The binder covers a patch of its target, a DUF2383 domain-containing protein from Pseudomonadota, that is built mostly from helices. Down its middle runs a strip with a nonpolar character: V76, L80, L83, Y84, V87 and L91. Around it lie acidic residues (D12, E77, E86, E115, E118), a few basic ones (R79, R81, R111), and a corner formed by H9, V13, H16, A119 and A122.

Target sequence: MRNQIINEHDADVLSHIVNVCEDGKQFYQHAAQQAHNPALRQVFNEQLKARLLVINALRPEYEMRKAKPLSREQTVEGRLRELYTEVKTALVADDKEDYVLVEQLLASEDRTLIEMQEAINALSNPALSMQLNDQLTHIQQAHARMHHLKSVLKSH

The binder is a minibinder of 89 residues, and two of its helices face this patch. I15 and I26 on helix 1, with M73, F74 and L77 on helix 2, meet the nonpolar strip. F55 sits in the corner by V13 and A122, and several arginines face the acids.

Starting binder sequence: MSLSREERRELLRKIRSGLRSGMREIFREFDERFRELDREYRRYASRGDDSRARFYRRRRRRVRRDYRDYLSMFGSLFGALAELARELS

Computed backbone of the complex, before any changes:
């Protein structure tokens, strides 16, 4: 049914996608704890769940090929984005914190969407490409909602 | 601003410590990632696999761009930290 053994290139592509999604997952998890606006918390939790779906689908495929666990730690890029966001939210008024969270998460999301699309295009397994395109669609829909919320928070 | 003067000093120390560690890790991470991507590019290019070679070449290029972007972001952060330090003095 599905190719049981992915090649080394596809494993590298999957590990990259998992790492990017892990960064996003942890960022959304922390941001949902910080956000004051309930609609914003709901969108952050939706994005967290979308990331978990990708991670749970892809991590076993990578680990099966490599016979070793893939790290669950954030990348350096992810840690630095969160550090920057923590400082910036500490420097603004409380009623501006939600806008900063959305702004920084959208910047991270723009990068994530580019990385996922290019990774999907690079996969040699068509079943994996199709599965990831479905997941990308869900992330893009949540991304559009985040842009809407950003514009509402900006006008406030 | 809701932070006390002492809380601002502690935040500054935390940020400086994390920034030093993070910049050291960024240099290692970007260098290692660039070399890894370069090896994969050469591997597929030598096989005539242009599609996969282009994938790794594009990722290699983005690593360099990401490095510049993070330098810019932390430059802005250092500006904000300098302003905070002046307020504490």
């Amino acid at each position: 049914m599905r190719n049981q053994i992915i090649n080394e290139h596809d494993a590298d592509v999957l590990s990259h996608i998992v790492n990017v999604c892990e960064d996003g997952k942890q960022f959304y998890q922390h941001a949902a704890q910080q956000a004051h606006n309930p609609a914003l918390r709901q969108v952050f939790n939706e994005q967290l769940k979308a990331r978990l779906l990708v991670i749970n689908a892809l991590r076993p495929e990578y680990e099966m090929r490599k016979a070793k666990p893939l790290s669950r730690e954030q990348t350096v890029e992810g840690r630095l984005r969160e550090l920057y966001t923590e400082v910036k939210t500490a420097l603004v008024a409380d009623d501006k914190e939600d806008y900063v969270l959305v702004e920084q998460l959208l910047a991270s999301e723009d990068r994530t969407l580019i990385e996922m699309q290019e990774a999907i295009n690079a996969l040699s397994n068509p079943a994996l490409s199709m599965q990831l395109n479905d997941q990308l669609t869900h992330i893009q829909q949540a991304h559009a909602r985040m842009h809407h919320l950003k514009s509402v928070l900006k006008s406030h | 601003m809701s932070l006390s003067r002492e809380e601002r000093r502690e935040l500054l120390r935390k940020i400086r410590s994390g920034l030093r560690s993070g910049m050291r890790e960024i240099f290692r991470e970007f260098d290692e990632r660039f070399r890894e991507l370069d090896r994969e590019y050469r591997r597929y290019a030598s096989r005539g696999d242009d599609s996969r070679a282009r994938f790794y070449r594009r990722r290699r290029r983005r690593v360099r761009r990401d490095y510049r972007d993070y330098l810019s972001m932390f430059g802005s952060l250092f500006g904000a930290l300098a302003e905070l330090a002046r307020e504490l003095s």

Structures and outcomes here are all computed, not measured: each reported effect rests on an interface score from a structure prediction model. Each round makes one substitution in the reference, the best design so far, and a heading is enough to try a guess before reading on.

## Round 1: L11F

If L11F is applied to the binder, predicted binding will stay flat, so the reference is unchanged. L11 is on helix 1 and has no lasting contact with the target, and neither does F11. Swapping one nonpolar side chain for a larger aromatic one probably matters little where nothing is being touched.

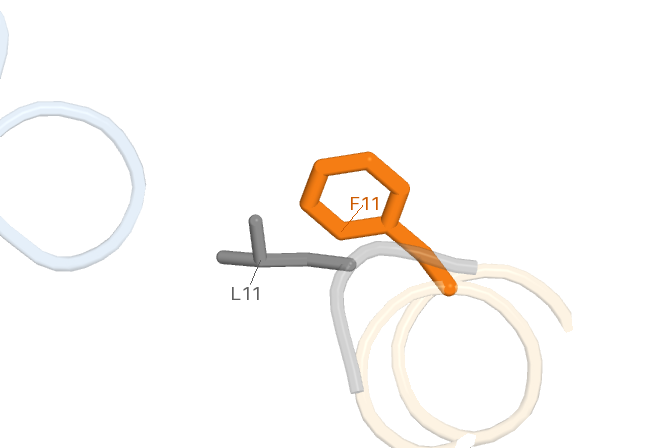
L11F on the binder, with the old side chain in gray and the new one in orange; no target residue (these would be blue) is close enough to be drawn. Throughout, dashed lines are the polar contacts of just the one model drawn; the discussion ignores those that don't recur across predictions.

## Round 2: R59N

Model output for R59N: severely impaired binding to the target. The reference keeps R59. This helix 2 arginine hydrogen-bonds to the target's H16 and rests against it. With N59 the model gives no pose clear enough to read contacts from. Asparagine is shorter and uncharged, and the loss of positive charge beside an acidic stretch of the target may be part of the cost.

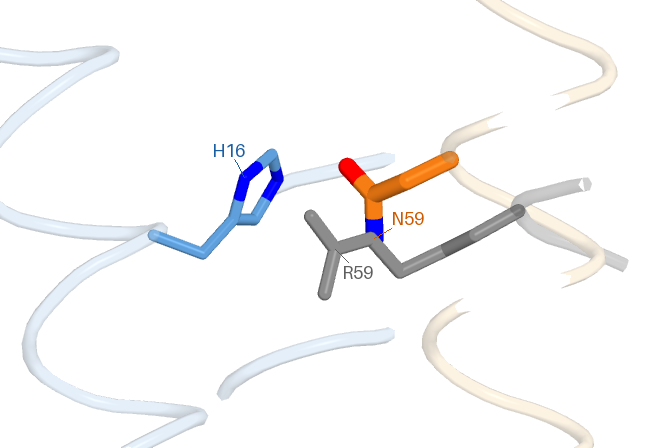
R59N on the binder, with H16 of the target.

## Round 3: F55R

In the event of F55R, affinity for the target will probably decrease, and by a wide margin. F55 stays. On helix 2, its aromatic ring lies against V13 and A122 of the target. The pose with R55 is too uncertain to interpret, but a charged side chain is likely a poor replacement for an aromatic one against such nonpolar neighbors.

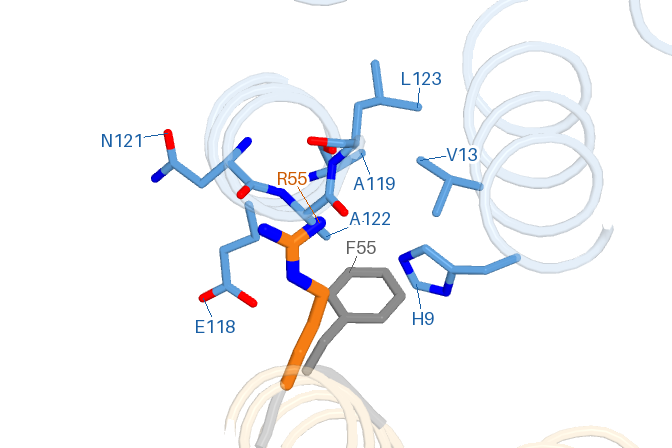
F55R, the variant laid onto the earlier design's pose, with H9, V13, E118, A119, N121, A122 and L123 of the target.

## Round 4: L19R

Applied to the reference, L19R is predicted to be binding-neutral, and it is not carried forward. L19, on helix 1, makes only a glancing contact with the target's L83, and R19 makes none that lasts. So little is touched here that even a change from nonpolar to charged seems to cost nothing.

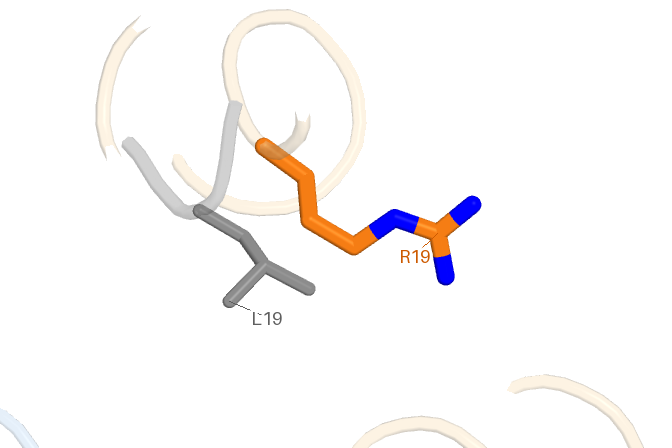
L19R on the binder; no target residue is close enough to be drawn.

## Round 5: D69E

For the D69E variant, the predicted binding affinity improves, and E69 joins the reference. D69, on helix 2, has no lasting contact with the target, whereas E69 forms a salt bridge with R111. The charge is the same, so the extra length of glutamate is the likely reason it reaches.

Other contacts shift too. L11 now meets V87, I26 meets E77 and M73 meets L80, while R43 gives up its salt bridge with E8.

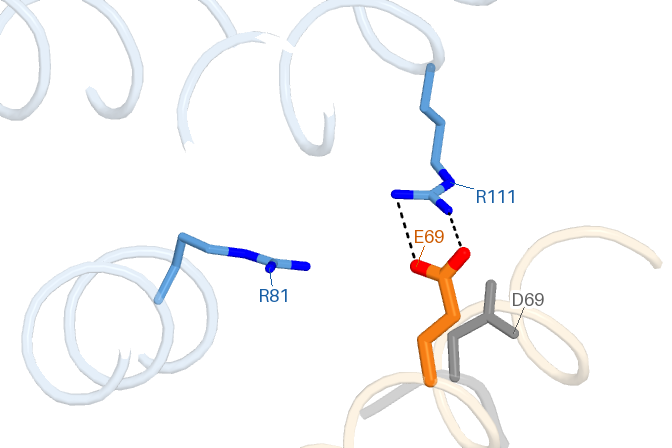
D69E on the binder, with R81 and R111 of the target.

## Round 6: M73H

According to the prediction, M73H makes the binder far worse at holding the target. M73 stays. From helix 2 it touches L80, R81 and Y84, part of the target's central strip. No dependable pose emerges for H73, so its contacts are unknown. Histidine is more polar than methionine, which probably suits this largely nonpolar spot less well.

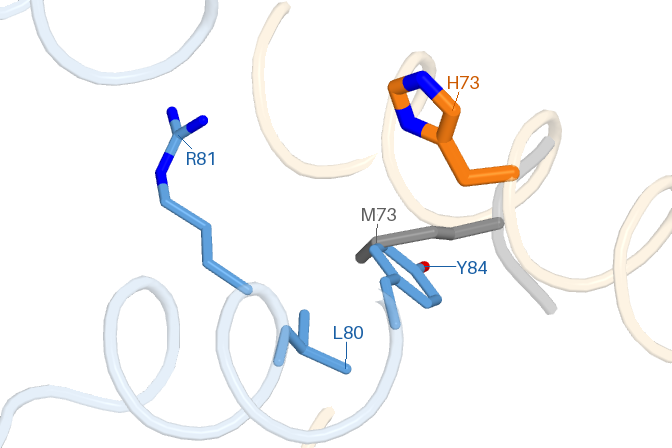
M73H on the binder, with L80, R81 and Y84 of the target.

## Round 7: M23E

If M23E is applied to the binder, predicted binding will go down, so M23 is kept. This helix 1 residue has no lasting contact with the target, as methionine or as glutamate. Elsewhere L77 gains L83 while M73 loses L80, roughly an even trade. The contacts do not account for the drop.

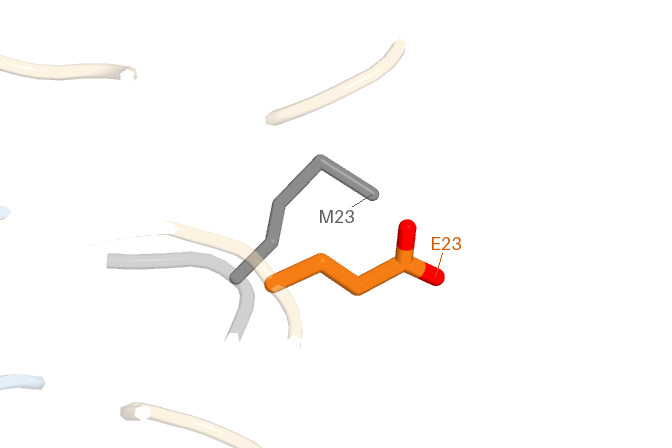
M23E on the binder; no target residue is close enough to be drawn.

## Round 8: R59Y

Model output for R59Y: strongly impaired binding to the target. R59 remains in the reference. Y59 keeps both the hydrogen bond to the target's H16 and the contact with its side chain, and the only listed loss is M73's touch on L80. Contact with H16 is therefore not enough. As with R59N, the positive charge is gone, which may be what hurts.

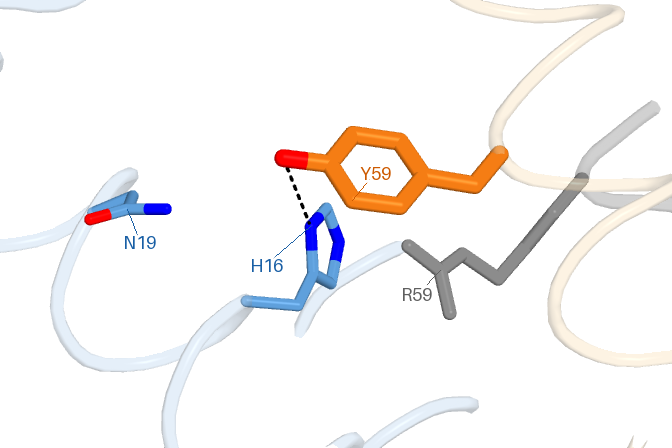
R59Y on the binder, with H16 and N19 of the target.

## Round 9: R59L

In the event of R59L, affinity for the target will probably decrease, and R59 is retained again. L59 still lies against H16 but cannot hydrogen-bond to it. Farther away, L11 loses V87, F30 loses E77 and F55 loses E118. Leucine, like asparagine and tyrosine, carries no positive charge, so the same tentative explanation fits all three replacements.

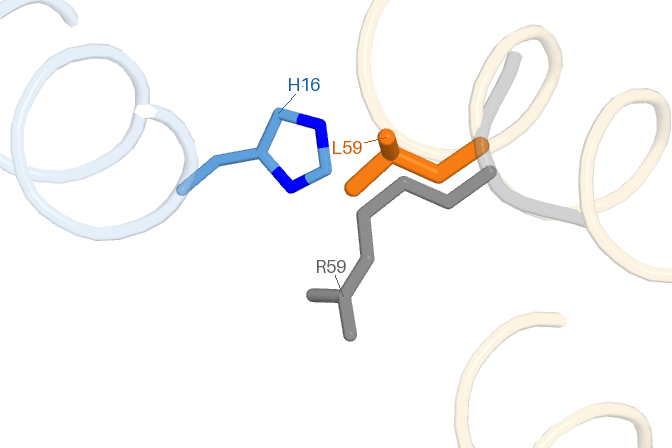
R59L, the old binder laid onto the new pose, with H16 of the target.

## Round 10: E36R

Applied to the reference, E36R favors binding in the prediction, and R36 is carried forward alongside E69. E36, on helix 1, has no lasting target contact, while R36 forms a salt bridge with D12. Replacing a negative charge with a positive one near this acid is the likely benefit.

The surroundings rearrange as well. R59 trades its hydrogen bond to H16 for a salt bridge with D12, the binder's E40 no longer sits close to D12 with its matching charge, and F55 loses E118.

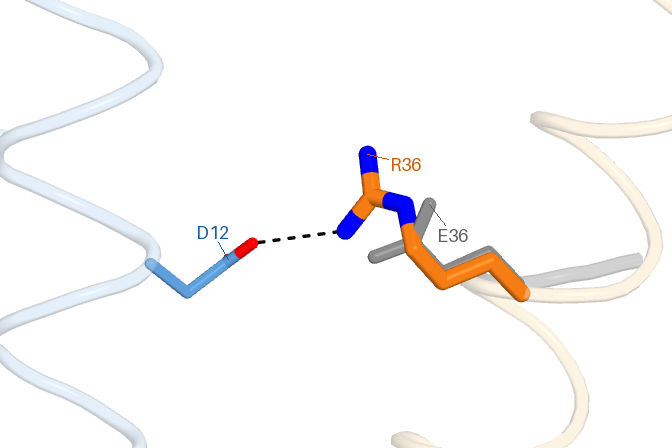
E36R on the binder, with D12 of the target.

## Round 11: L77W

For the L77W variant, the predicted binding affinity declines sharply. L77 stays. On helix 2, it lies against Y84 and V87. W77 keeps Y84, adds L80 and L83, and loses V87, while M73 lets go of R81. E29 even gains hydrogen bonds to the backbone of V76 and E77, and F55 regains E118. More contacts do not mean a better score here, and tryptophan's bulk may simply be too much for the site.

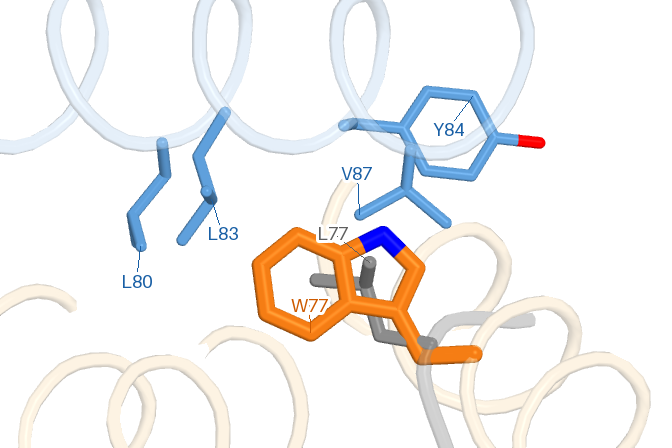
L77W on the binder, with L80, L83, Y84 and V87 of the target.

## Round 12: E25W

According to the prediction, E25W makes the binder much worse at holding the target, and E25 is kept. E25, on helix 1, touches V76 and forms a salt bridge with R79. W25 meets V76 and E77 but cannot pair with R79's charge. Its neighbor I26 also loses V76, E77 and L80, and R58's new contact with E118 does not make up for it. The lost charge pair and the added bulk are both plausible causes.

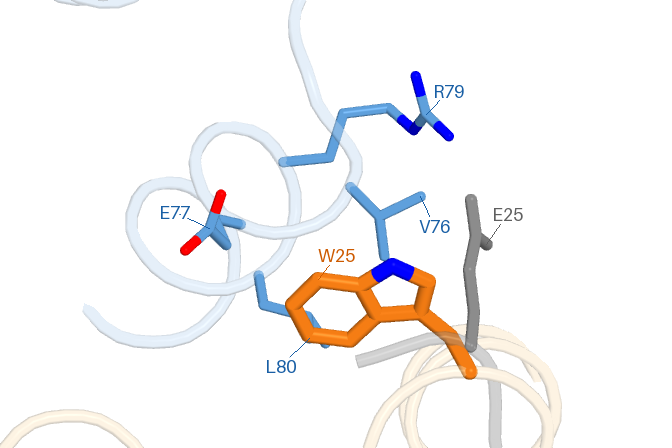
E25W on the binder, with V76, E77, R79 and L80 of the target.

## Round 13: I26V

If I26V is applied to the binder, predicted binding will go down, and I26 remains. This helix 1 residue reaches V76, E77 and L80. V26 still touches V76 and L80 but not E77, which fits valine being smaller. E29 also loses V76, and D66 loses its salt bridge with R111.

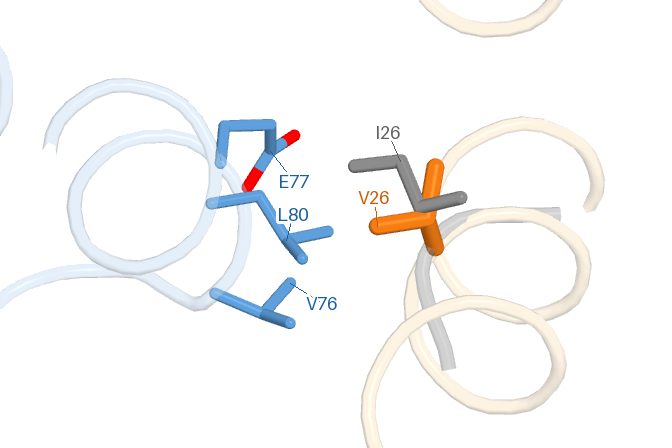
I26V on the binder, with V76, E77 and L80 of the target.

## Round 14: Y70F

Model output for Y70F: impaired binding to the target. Y70 stays in the reference. From helix 2, it hydrogen-bonds to the backbone of E77 and lies against E77 and L80. F70 keeps those two neighbors and adds R81, but without a hydroxyl it cannot make the hydrogen bond, the likeliest reason for the drop. Two new hydrogen bonds from E29 to the backbone of V76 and E77 do not rescue it, and M73 loses L80.

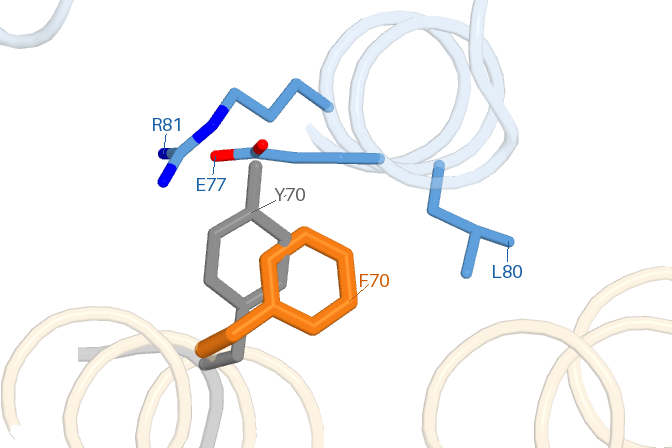
Y70F on the binder, with E77, L80 and R81 of the target.

## Round 15: F55Y

In the event of F55Y, affinity for the target will probably stay put, and F55 is kept. Y55 touches the same residues as F55 does: H9, V13, A119 and A122. R59 regains its hydrogen bond to H16. Tyrosine preserves the aromatic ring that arginine lacked in round 3, which may be why this change is tolerated.

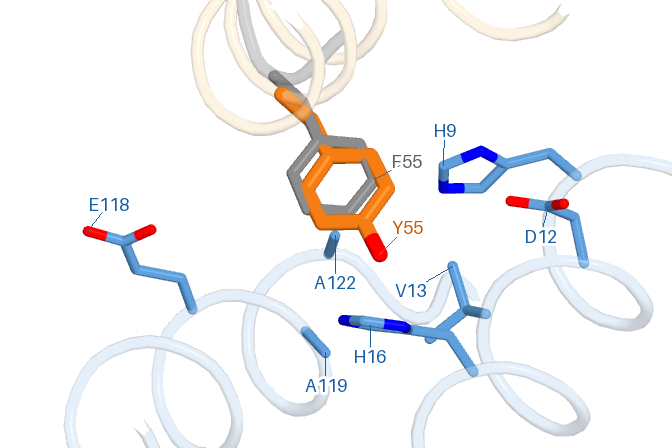
F55Y on the binder, with H9, D12, V13, H16, E118, A119 and A122 of the target.

## Round 16: K14Y

Applied to the reference, K14Y strongly disfavors binding in the prediction, so K14 stays. On helix 1, K14 forms a salt bridge with E86. Y14 has only a hydrogen bond to E86, plus contact with L83. L11 loses V87, E29 loses V76 and M73 loses L80, while R59 gains a hydrogen bond to H16. Losing the positive charge opposite E86 is a likely part of the cost.

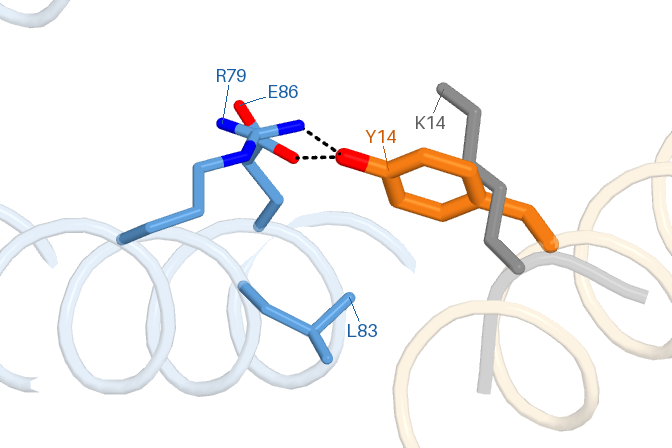
K14Y on the binder, with R79, L83 and E86 of the target.

## The best design and what this target wants

The best design is the starting binder with D69E and E36R, and its predicted binding is far better than the start's.

Final binder sequence: MSLSREERRELLRKIRSGLRSGMREIFREFDERFRRLDREYRRYASRGDDSRARFYRRRRRRVRRDYREYLSMFGSLFGALAELARELS

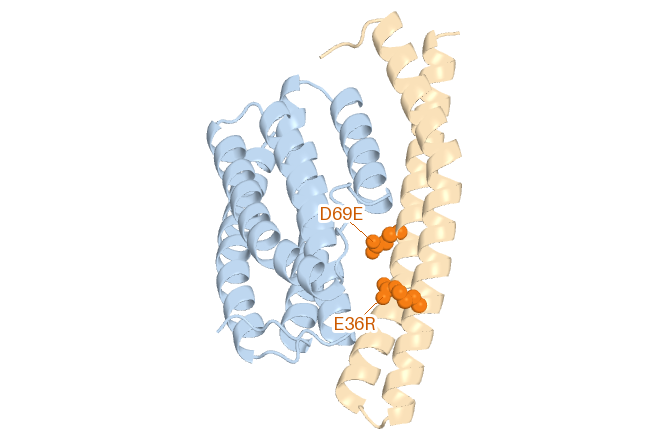
The whole final complex, with the target in pale blue, the binder in pale orange and the side chains that differ from the start as orange spheres.

The predictions favor nonpolar side chains of the right size along the strip from V76 to V87. I26 and L77 do better than a smaller valine and a bulkier tryptophan, and M73 does better than histidine. Position 55 wants an aromatic ring against V13, A119 and A122: phenylalanine and tyrosine serve equally, arginine does not. Y70 appears to need its hydroxyl for the backbone of E77.

Charge should be matched to the target. Positive side chains suit the acids, with K14 facing E86 and R36 and R59 facing D12; all three uncharged replacements at 59 score worse. Negative ones suit the basic residues, with E25 facing R79 and E69 facing R111. R33, R62 and D66 make similar pairs, but no round tests them.

What to avoid is removing a charge that has a partner, putting charge or extra polarity into the nonpolar contacts, and judging a substitution by its number of contacts alone. Positions with little contact can be forgiving, as 11 and 19 are for the single change tried at each, but M23E shows that this is not guaranteed.